# Reading an antibody interface with a Peptoniphilus glutaredoxin

The starting design was an antibody Fv, made of heavy-chain (HC) and light-chain (LC) variable domains, modelled against a putative glutaredoxin from Peptoniphilus. All structures and binding outcomes described here came from computation, and none was measured.

Target sequence: MIRLYETPLCPDCIEAKKELREKNIPYEDINITETIGNLKEFMKLRDEHPAFDSVKEKGQIGVPAFIKEDGTVAFSVEEL

Starting design: VH: QITLKESGPTLVKPTQTLTLTCTVSGFSLTDHAVHWIRQPPGKALEWLGVIWVSGETKYNAAFMSRLTITKDNSKNQVVLTMNNMDPVDTATYYCARRASASTALEYWGQGTLVTVSS VL: DIQMTQSPSSLSASVGDRVTITCKASQDIGYKLAWYQQKPGKAPKLLIEDANTRATGVPDRFSGSGYGTDFTFTISSLQPEDIATYFCQQHRRKPYTFGQGTKLEIK

Folding the sequences together gives this model.
């Protein structure tokens, strides 16, 4: 199952969730602005996973982030 | 080393079908979507459409009746087909890829000018 | 579709000047606005994404700001190599739409 790190404060995240629903793609939703626990989980991922290197260089948050079952990361439904 | 390159005819007659190929390098079409954009001489850019990793397409409604985007993942090629060309379709045609973490178009091909005239 | 209105359409300035270009969206796009530089015969080059984030390798003299419908692009100290056309693009909703461009010239 895909894990989606997202926040409703992000317009791309809103659109991504809409697209996942329309395509009937199952996912686990991790809202990074809902709890400190979710934020810490995302920060650890972002700090450790190489897919976020350019995100961190630009000072971006890196959401929506889709973590696939094989551990690879996509940043758009277009790339699932 | 991400590159995109458009190729195809530079002159097309009115009513004919345009076929352009975007050849990509430095990334896989199984990982990234590809967009098509055009720019009439001296005018604003116009977004034409996108083909997703899955092969699903989204088109600008202004062109969707005559526009088809397809791809061949093994050849690293994305193909634009536009039917019933008219002189107003004279433009430089680009393929592009988005930035990693935003929907902005970061990587562009050099473009190919297509002239539609008798 | 979301209309993007850019001003001014052309601009002349001296080396070292501060240059400001504005872009207005017909609908709220949040921060989903990009700025591009295009030199004659070349593809557009992304300078700013998400209203204020510089793309990789873009000099600090280029900046952007805004949220909602009103956006500003600034060159803090104009350089001779900045002669180009600059345009905005909303990247909030498909179809993505572009401003008509601002042609920047050096006096």
């Amino acid at each position: 199952m895909i894990r989606l790190y997202e926040t409703p404060l992000c317009p791309d995240c809103i659109e991504a969730k809409k697209e996942l629903r329309e395509k009937n793609i199952p996912y686990e939703d991790i809202n990074i602005t809902e709890t400190i626990g979710n934020l810490k989980e995302f920060m650890k991922l972002r700090d450790e996973h190489p897919a976020f290197d350019s995100v961190k260089e630009k000072g971006q948050i890196g959401v929506p982030a889709f973590i696939k079952e094989d551990g690879t990361v996509a940043f758009s439904v277009e790339e699932l | 080393q991400i590159t995109l390159k458009e190729s195809g005819p530079t002159l097309v007659k009115p009513t004919q079908t345009l076929t352009l190929t975007c050849t990509v390098s430095g990334f896989s079409l199984t990982d990234h979507a590809v967009h098509w954009i055009r720019q009439p001489p001296g005018k604003a850019l116009e977004w034409l459409g996108v083909i997703w990793v899955s092969g699903e397409t989204k088109y600008n409604a202004a062109f969707m009746s005559r526009l088809t985007i397809t791809k061949d993942n093994s050849k690293n090629q994305v193909v634009l087909t536009m039917n019933n060309m008219d002189p107003v379709d004279t433009a430089t045609y680009y393929c592009a890829r988005r930035a990693s973490a935003s929907t902005a178009l970061e990587y562009w091909g050099q473009g190919t000018l297509v002239t539609v005239s008798s | 579709d979301i209309q993007m209105t850019q001003s001014p359409s052309s601009l002349s300035a001296s080396v070292g000047d501060r240059v400001t270009i504005t872009c207005k969206a017909s609908q709220d796009i949040g921060y989903k606005l990009a700025w591009y530089q295009q030199k004659p015969g070349k593809a557009p080059k992304l300078l700013i994404e998400d209203a204020n984030t510089r793309a990789t390798g873009v000099p600090d003299r280029f900046s952007g700001s805004g949220y909602g419908t009103d956006f500003t692009f600034t060159i803090s100290s104009l350089q001779p190599e900045d002669i180009a056309t600059y345009f905005c693009q909303q990247h909030r909703r498909k179809p993505y739409t572009f401003g008509q461009g601002t042609k920047l010239e050096i006096k």

Residues are numbered sequentially along each chain, without an antibody numbering scheme.

The HC sat over the target's acidic C-terminal end. HC Ala33, Trp52 and Val53 gathered around target Glu78, while HC His32 and Arg98 hydrogen-bonded to target Glu79 and Ser76, respectively. HC Glu56 formed a salt bridge with target Lys23, as did HC Glu106 with target Lys58.

LC Tyr31, Lys32, Arg92 and Arg93 covered the helical stretch carrying target Pro11, Asp12 and Glu15. LC Glu49 met target Lys58 and Gln60, and LC Lys94 paired with target Glu78. Each variant was compared with the baseline, meaning the best design up to that point.

## 1. HC W52Y

The mutation HC W52Y, in CDR-H2, was predicted to be advantageous. Tryptophan had rested against target Glu19, Lys23, Val77 and Glu78. Tyrosine kept the packing with Glu19 and Glu78 and added a hydrogen bond to Glu19. On such a charged surface, a hydroxyl able to engage a carboxylate may have been worth more than the broader indole ring. This variant became the baseline.

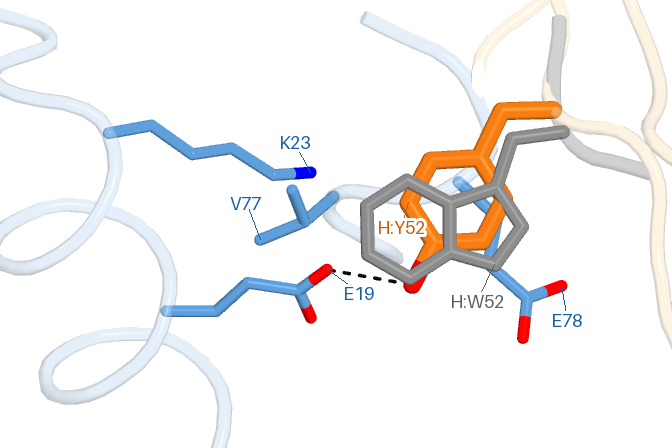
HC W52Y, with the old side chain in gray, the new one in orange and target Glu19, Lys23, Val77 and Glu78 in blue. Dashes in these pictures mark polar contacts in a single prediction; some don't hold up in repeat predictions, and the text doesn't count them.

## 2. LC Y31H

In CDR-L1, LC Y31H was predicted to be severely damaging. Tyrosine had lain against target Pro11, a familiar pairing in which an aromatic face meets the proline ring. With histidine, the complex could not be modelled reliably. The smaller, more polar ring may have covered the proline poorly, and LC Tyr31 stayed.

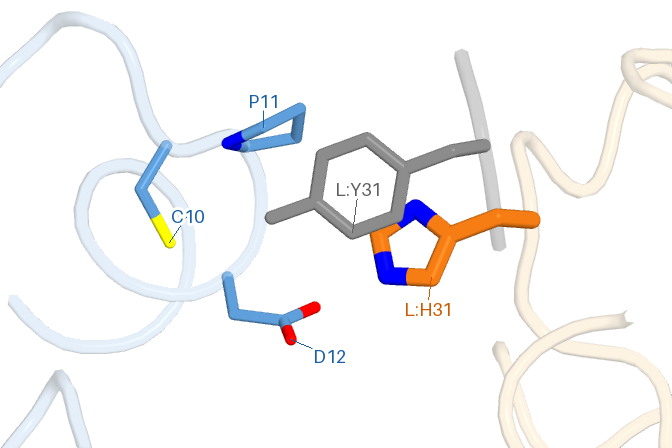
LC Y31H beside target Cys10, Pro11 and Asp12.

## 3. HC S54Q

HC S54Q was predicted to be tolerated, leaving the design about level with the baseline. Serine at this CDR-H2 position only grazed Leu80, the target's last residue, whereas the longer glutamine settled against it. Extra contact at a chain end may offer little, particularly if a flexible side chain must be held still to make it. The mutation was not carried forward.

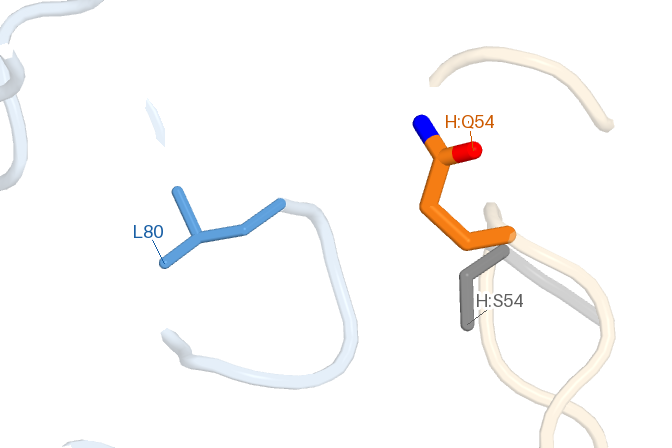
HC S54Q beside target Leu80.

## 4. HC H32Y

The prediction for HC H32Y, in CDR-H1, was strongly damaging. In this baseline, histidine made only marginal contact with target Glu79, yet the tyrosine variant had no dependable binding arrangement. Losing so light a contact does not explain the result, although the larger ring may have been hard to accommodate. The baseline was unchanged.

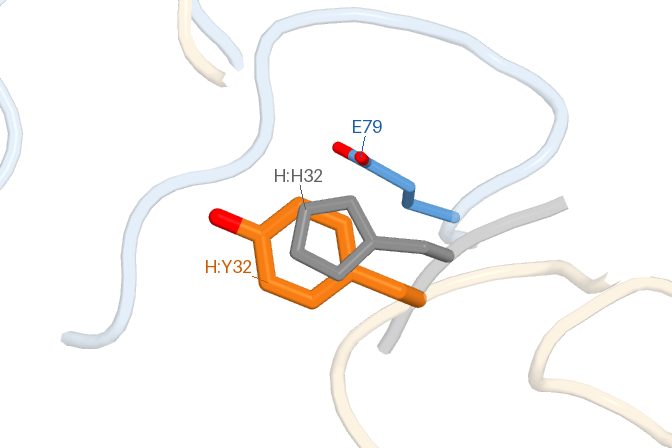
HC H32Y with target Glu79.

## 5. LC Y31Q

LC Y31Q was predicted to be highly damaging and was set aside. Glutamine made no lasting contact with the target, so the packing against target Pro11 disappeared. The effects reached the other chain: HC Ala33 lost its packing with target Glu78, HC His35 its hydrogen bond to that residue, and HC Tyr52 its hydrogen bond to target Glu19. Together with the histidine result, this suggested that LC Tyr31 helped seat the whole Fv.

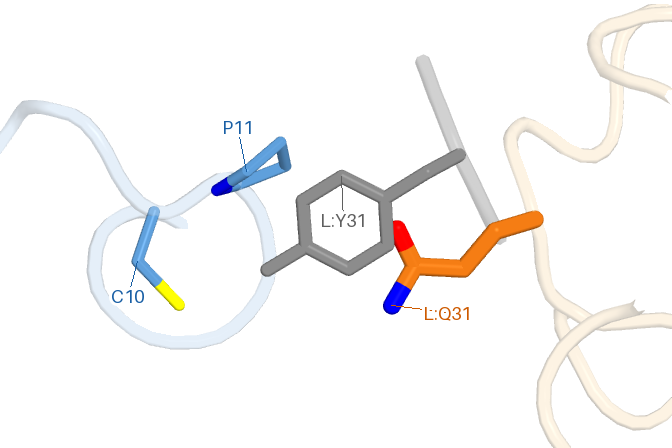
LC Y31Q near target Cys10 and Pro11.

## 6. LC K94I

A severely damaging effect was predicted for LC K94I, in CDR-L3. Lysine had formed a salt bridge with target Glu78, and the variant could not be placed on the target with confidence. Isoleucine is shorter, branched and uncharged, so it probably deprived a closely surrounded carboxylate of its counter-charge. The lysine was retained.

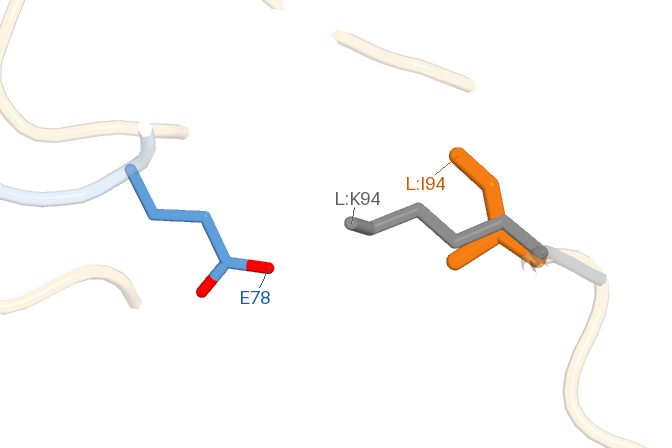
LC K94I, overlaid on the baseline's pose, with target Glu78.

## 7. HC Y52W, V53P and R98L

Together, HC Y52W, V53P and R98L were predicted to be very damaging, and none was kept. No trustworthy complex emerged, but each original residue had made a hydrogen bond: HC Tyr52 to target Glu19, HC Val53 to the backbone of target Glu78, and HC Arg98 to target Ser76.

Tryptophan had already proved the less favored ring at its position. Proline lacks an amide hydrogen and might have disrupted the backbone pairing, while leucine's side chain cannot hydrogen-bond. Their shares of the loss could not be separated.

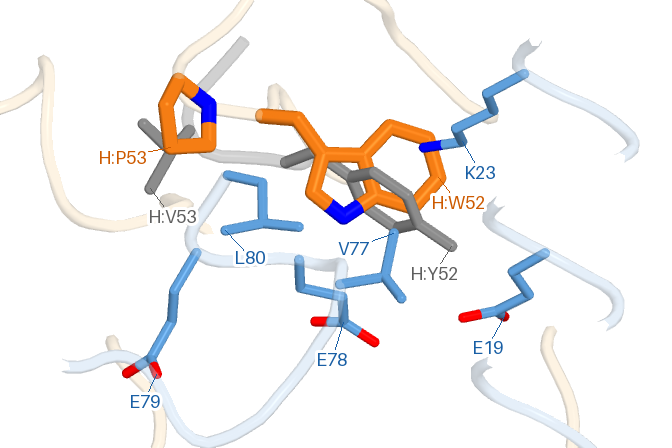
HC Y52W and V53P with target Glu19, Lys23 and Val77 through Leu80.

## 8. LC D50L

LC D50L, in CDR-L2, was predicted to be strongly damaging. Aspartate had only brushed target Gln60, but with leucine the binding arrangement became uncertain. The direct contacts did not account for this. One possibility is that the aspartate supported neighboring antibody residues in a way a hydrophobic side chain could not. It remained in the baseline.

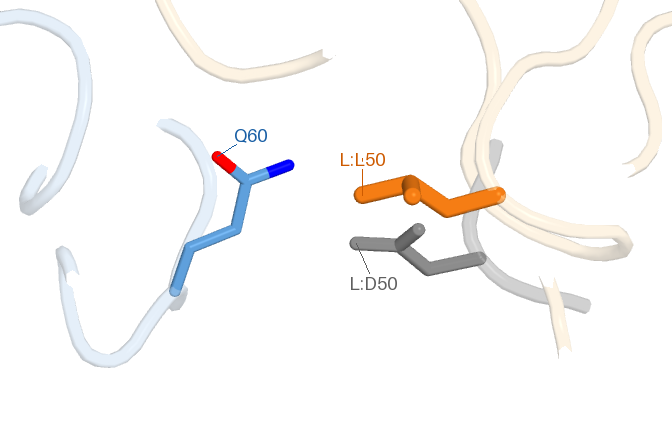
LC D50L next to target Gln60.

## 9. LC Y31K, R54W and K94L

The combination of LC Y31K, R54W and K94L was predicted to be severely damaging and went no further. Neither LC Lys31 nor LC Leu94 held a stable target contact, which removed the packing against target Pro11 and the salt bridge to target Glu78. LC Trp54, like the arginine before it, merely skimmed target Lys58.

As in variant 5, HC Ala33 lost its packing with target Glu78, and the hydrogen bonds from HC His35 and Tyr52 disappeared. The changes at LC positions 31 and 94 were plausible causes, though these particular substitutions were not tested alone.

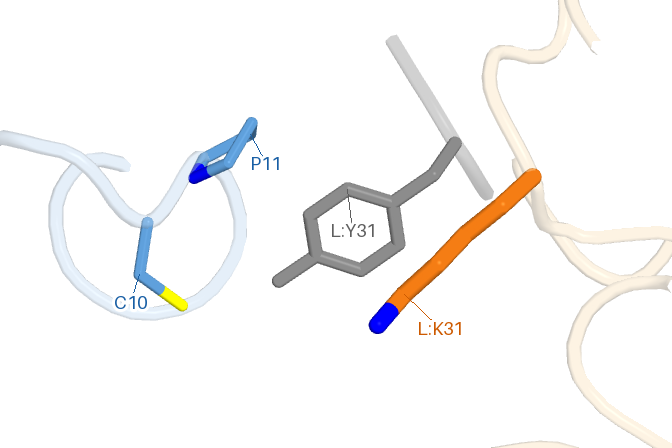
LC Y31K beside target Cys10 and Pro11.

## 10. HC E56D

Shortening a CDR-H2 side chain through HC E56D was predicted to be advantageous. Glutamate had formed a salt bridge with target Lys23, but it also lay close to the like charge of target Glu19. Aspartate, one methylene shorter, preserved the bridge without that close approach, and HC Tyr52 gained packing against target Lys23 and Val77. Reduced repulsion and a closer local fit were the likely benefits. The new baseline carried HC W52Y and E56D.

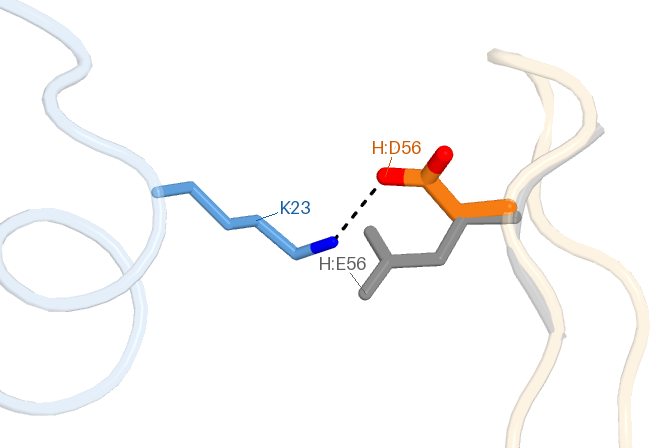
HC E56D with target Lys23.

## 11. LC K94T

For LC K94T, the predicted effect was highly damaging. Threonine could not reproduce lysine's salt bridge to target Glu78, and the variant had no reliable placement. A small polar residue had now fared poorly here, just as hydrophobic isoleucine had, pointing to a need for positive charge, long reach or both. The baseline kept LC Lys94.

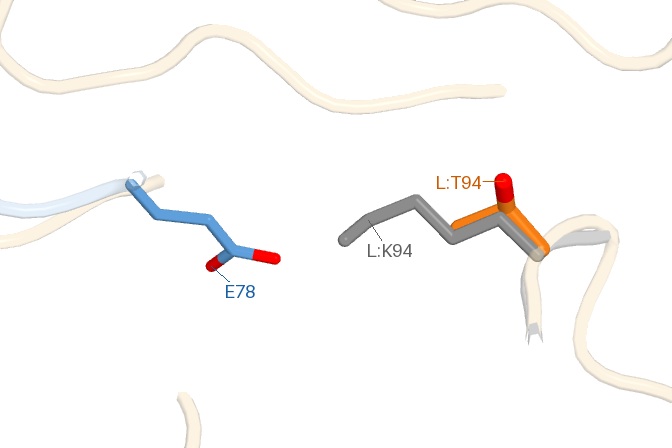
LC K94T, superimposed on the baseline's pose, with target Glu78.

## 12. HC V53R

HC V53R was predicted to be very damaging and was dropped. Valine had nestled against target Glu78 and Glu79 while its backbone hydrogen-bonded to that of Glu78. Arginine might seem a natural partner for these acids, but it yielded no convincing complex. Its bulk may have prevented the close approach that backbone pairing requires.

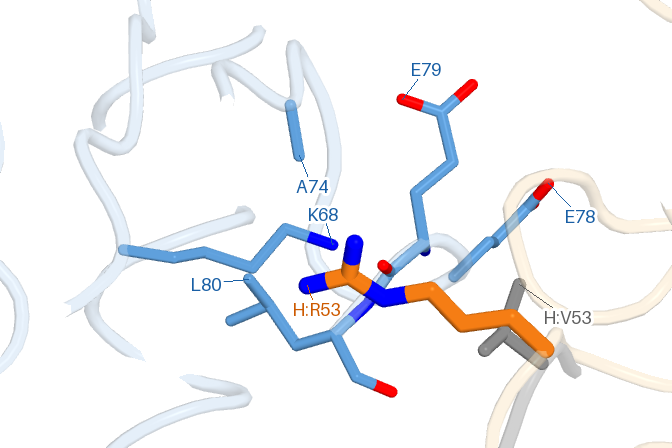
HC V53R, laid onto the baseline's pose, with target Lys68, Ala74, Glu78, Glu79 and Leu80.

## 13. HC D56N

Exchanging an acid for its amide, HC D56N was predicted to be strongly damaging. Asparagine lost the salt bridge to target Lys23 and found no persistent contact in its place. The hydrogen bond between HC His32 and target Glu79, present in this baseline, also vanished. Because asparagine and aspartate are nearly the same size, the comparison suggested that the negative charge itself mattered. HC Asp56 stayed.

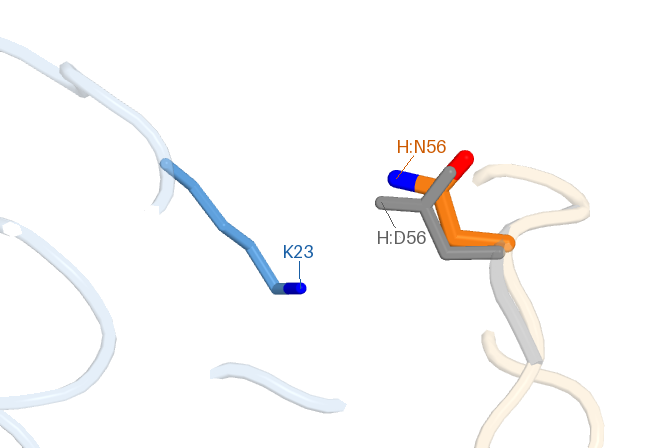
HC D56N beside target Lys23.

## 14. HC H32K, S100T and T103N

As a set, HC H32K, S100T and T103N were predicted to be strongly advantageous. HC Lys32 replaced histidine's hydrogen bond to target Glu79 with a salt bridge and packing. In CDR-H3, HC Ser100 had only glanced against target Ser54, Phe75 and Glu79, whereas threonine, with its extra methyl group, packed against Phe75. HC Thr103 had lightly touched target Asp12, and asparagine remained peripheral, brushing target Asp12, Ser76 and Glu78.

Nearby, HC Arg98 traded its hydrogen bond to target Ser76 for packing there and a salt bridge to target Glu79. Better charge pairing around Glu79 and nonpolar contact with Phe75 could both have helped, but no mutation could be credited individually. All three entered the baseline.

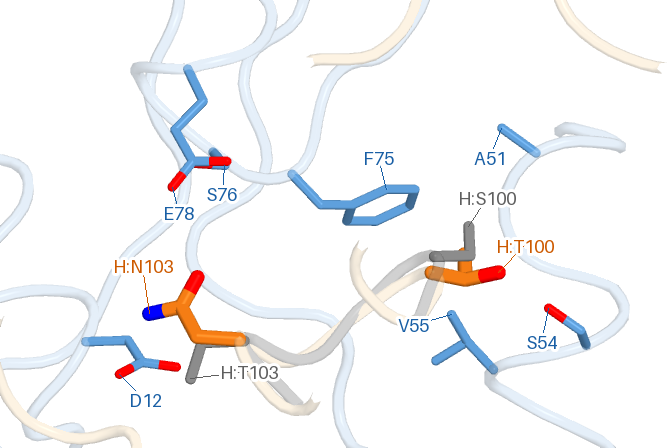
HC S100T and T103N among target Asp12, Ala51, Ser54, Val55, Phe75, Ser76 and Glu78.

## 15. HC H35Y with LC Y31F and K32W

Combining HC H35Y with LC Y31F and K32W was predicted to be severely damaging. HC Tyr35 preserved histidine's hydrogen bond to target Glu78, but LC Phe31 did not maintain tyrosine's contact with target Pro11. LC Trp32 still lay against target Pro11 and Asp12, although lysine's salt bridge to Asp12 gave way to a hydrogen bond.

Elsewhere, HC Val53 gained contact with target Leu80, while packing was lost between HC Ala33 and target Glu78, HC Arg98 and target Ser76, and LC Arg92 and target Glu15. These scattered changes suggested a shift in how the Fv sat, without identifying the mutation responsible. None was adopted.

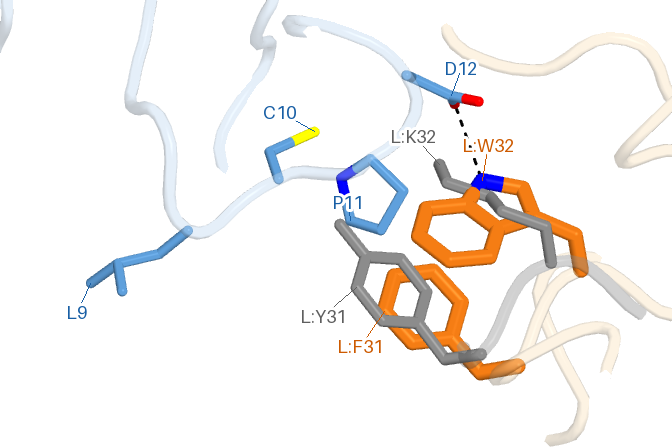
LC K32W and Y31F with target Leu9, Cys10, Pro11 and Asp12.

## The final design and what the target favors

The best design was variant 14, which differed from the start by HC H32K, W52Y, E56D, S100T and T103N. It was predicted to be far better than the starting design, and its interface was modelled with confidence.

Final design: VH: QITLKESGPTLVKPTQTLTLTCTVSGFSLTDKAVHWIRQPPGKALEWLGVIYVSGDTKYNAAFMSRLTITKDNSKNQVVLTMNNMDPVDTATYYCARRATASNALEYWGQGTLVTVSS VL: DIQMTQSPSSLSASVGDRVTITCKASQDIGYKLAWYQQKPGKAPKLLIEDANTRATGVPDRFSGSGYGTDFTFTISSLQPEDIATYFCQQHRRKPYTFGQGTKLEIK

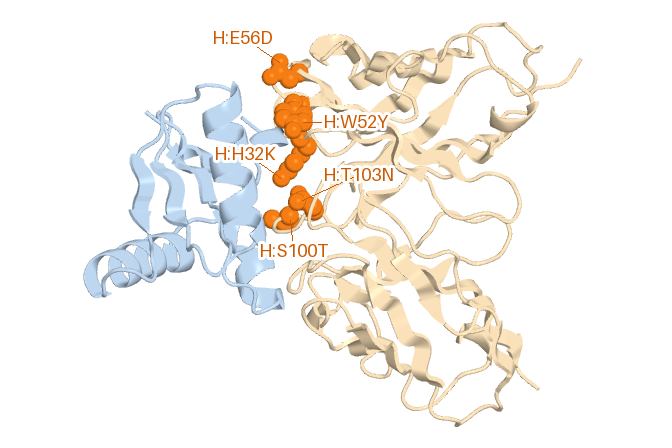
The whole final complex, with the target in pale blue, the binder in pale orange and the side chains that differ from the start as orange spheres.

The predictions favored complementary charges delivered at a suitable length. The clearest cases were LC Lys94 opposite target Glu78 and the short acid HC Asp56, which reached target Lys23 while staying clear of target Glu19. The best model also paired HC Lys32 and Arg98 with target Glu79 and set HC Thr100 against target Phe75, though these features arrived together. Further salt bridges, not tested individually, joined LC Lys32 to target Asp12, LC Arg92 and Arg93 to target Glu15, and HC Glu106 and LC Glu49 to target Lys58.

Among these charges, the models preferred tyrosine at LC 31 against target Pro11, tyrosine at HC 52 for its hydrogen bond to target Glu19, and compact valine at HC 53, where the backbones met. They argued against neutralizing LC 94 or HC 56, replacing LC Tyr31, or putting arginine at HC 53 simply because acids lay nearby. They also disfavored tyrosine at HC 32 and leucine at LC 50, where faint contact with the target had given little warning of how sensitive those positions would be.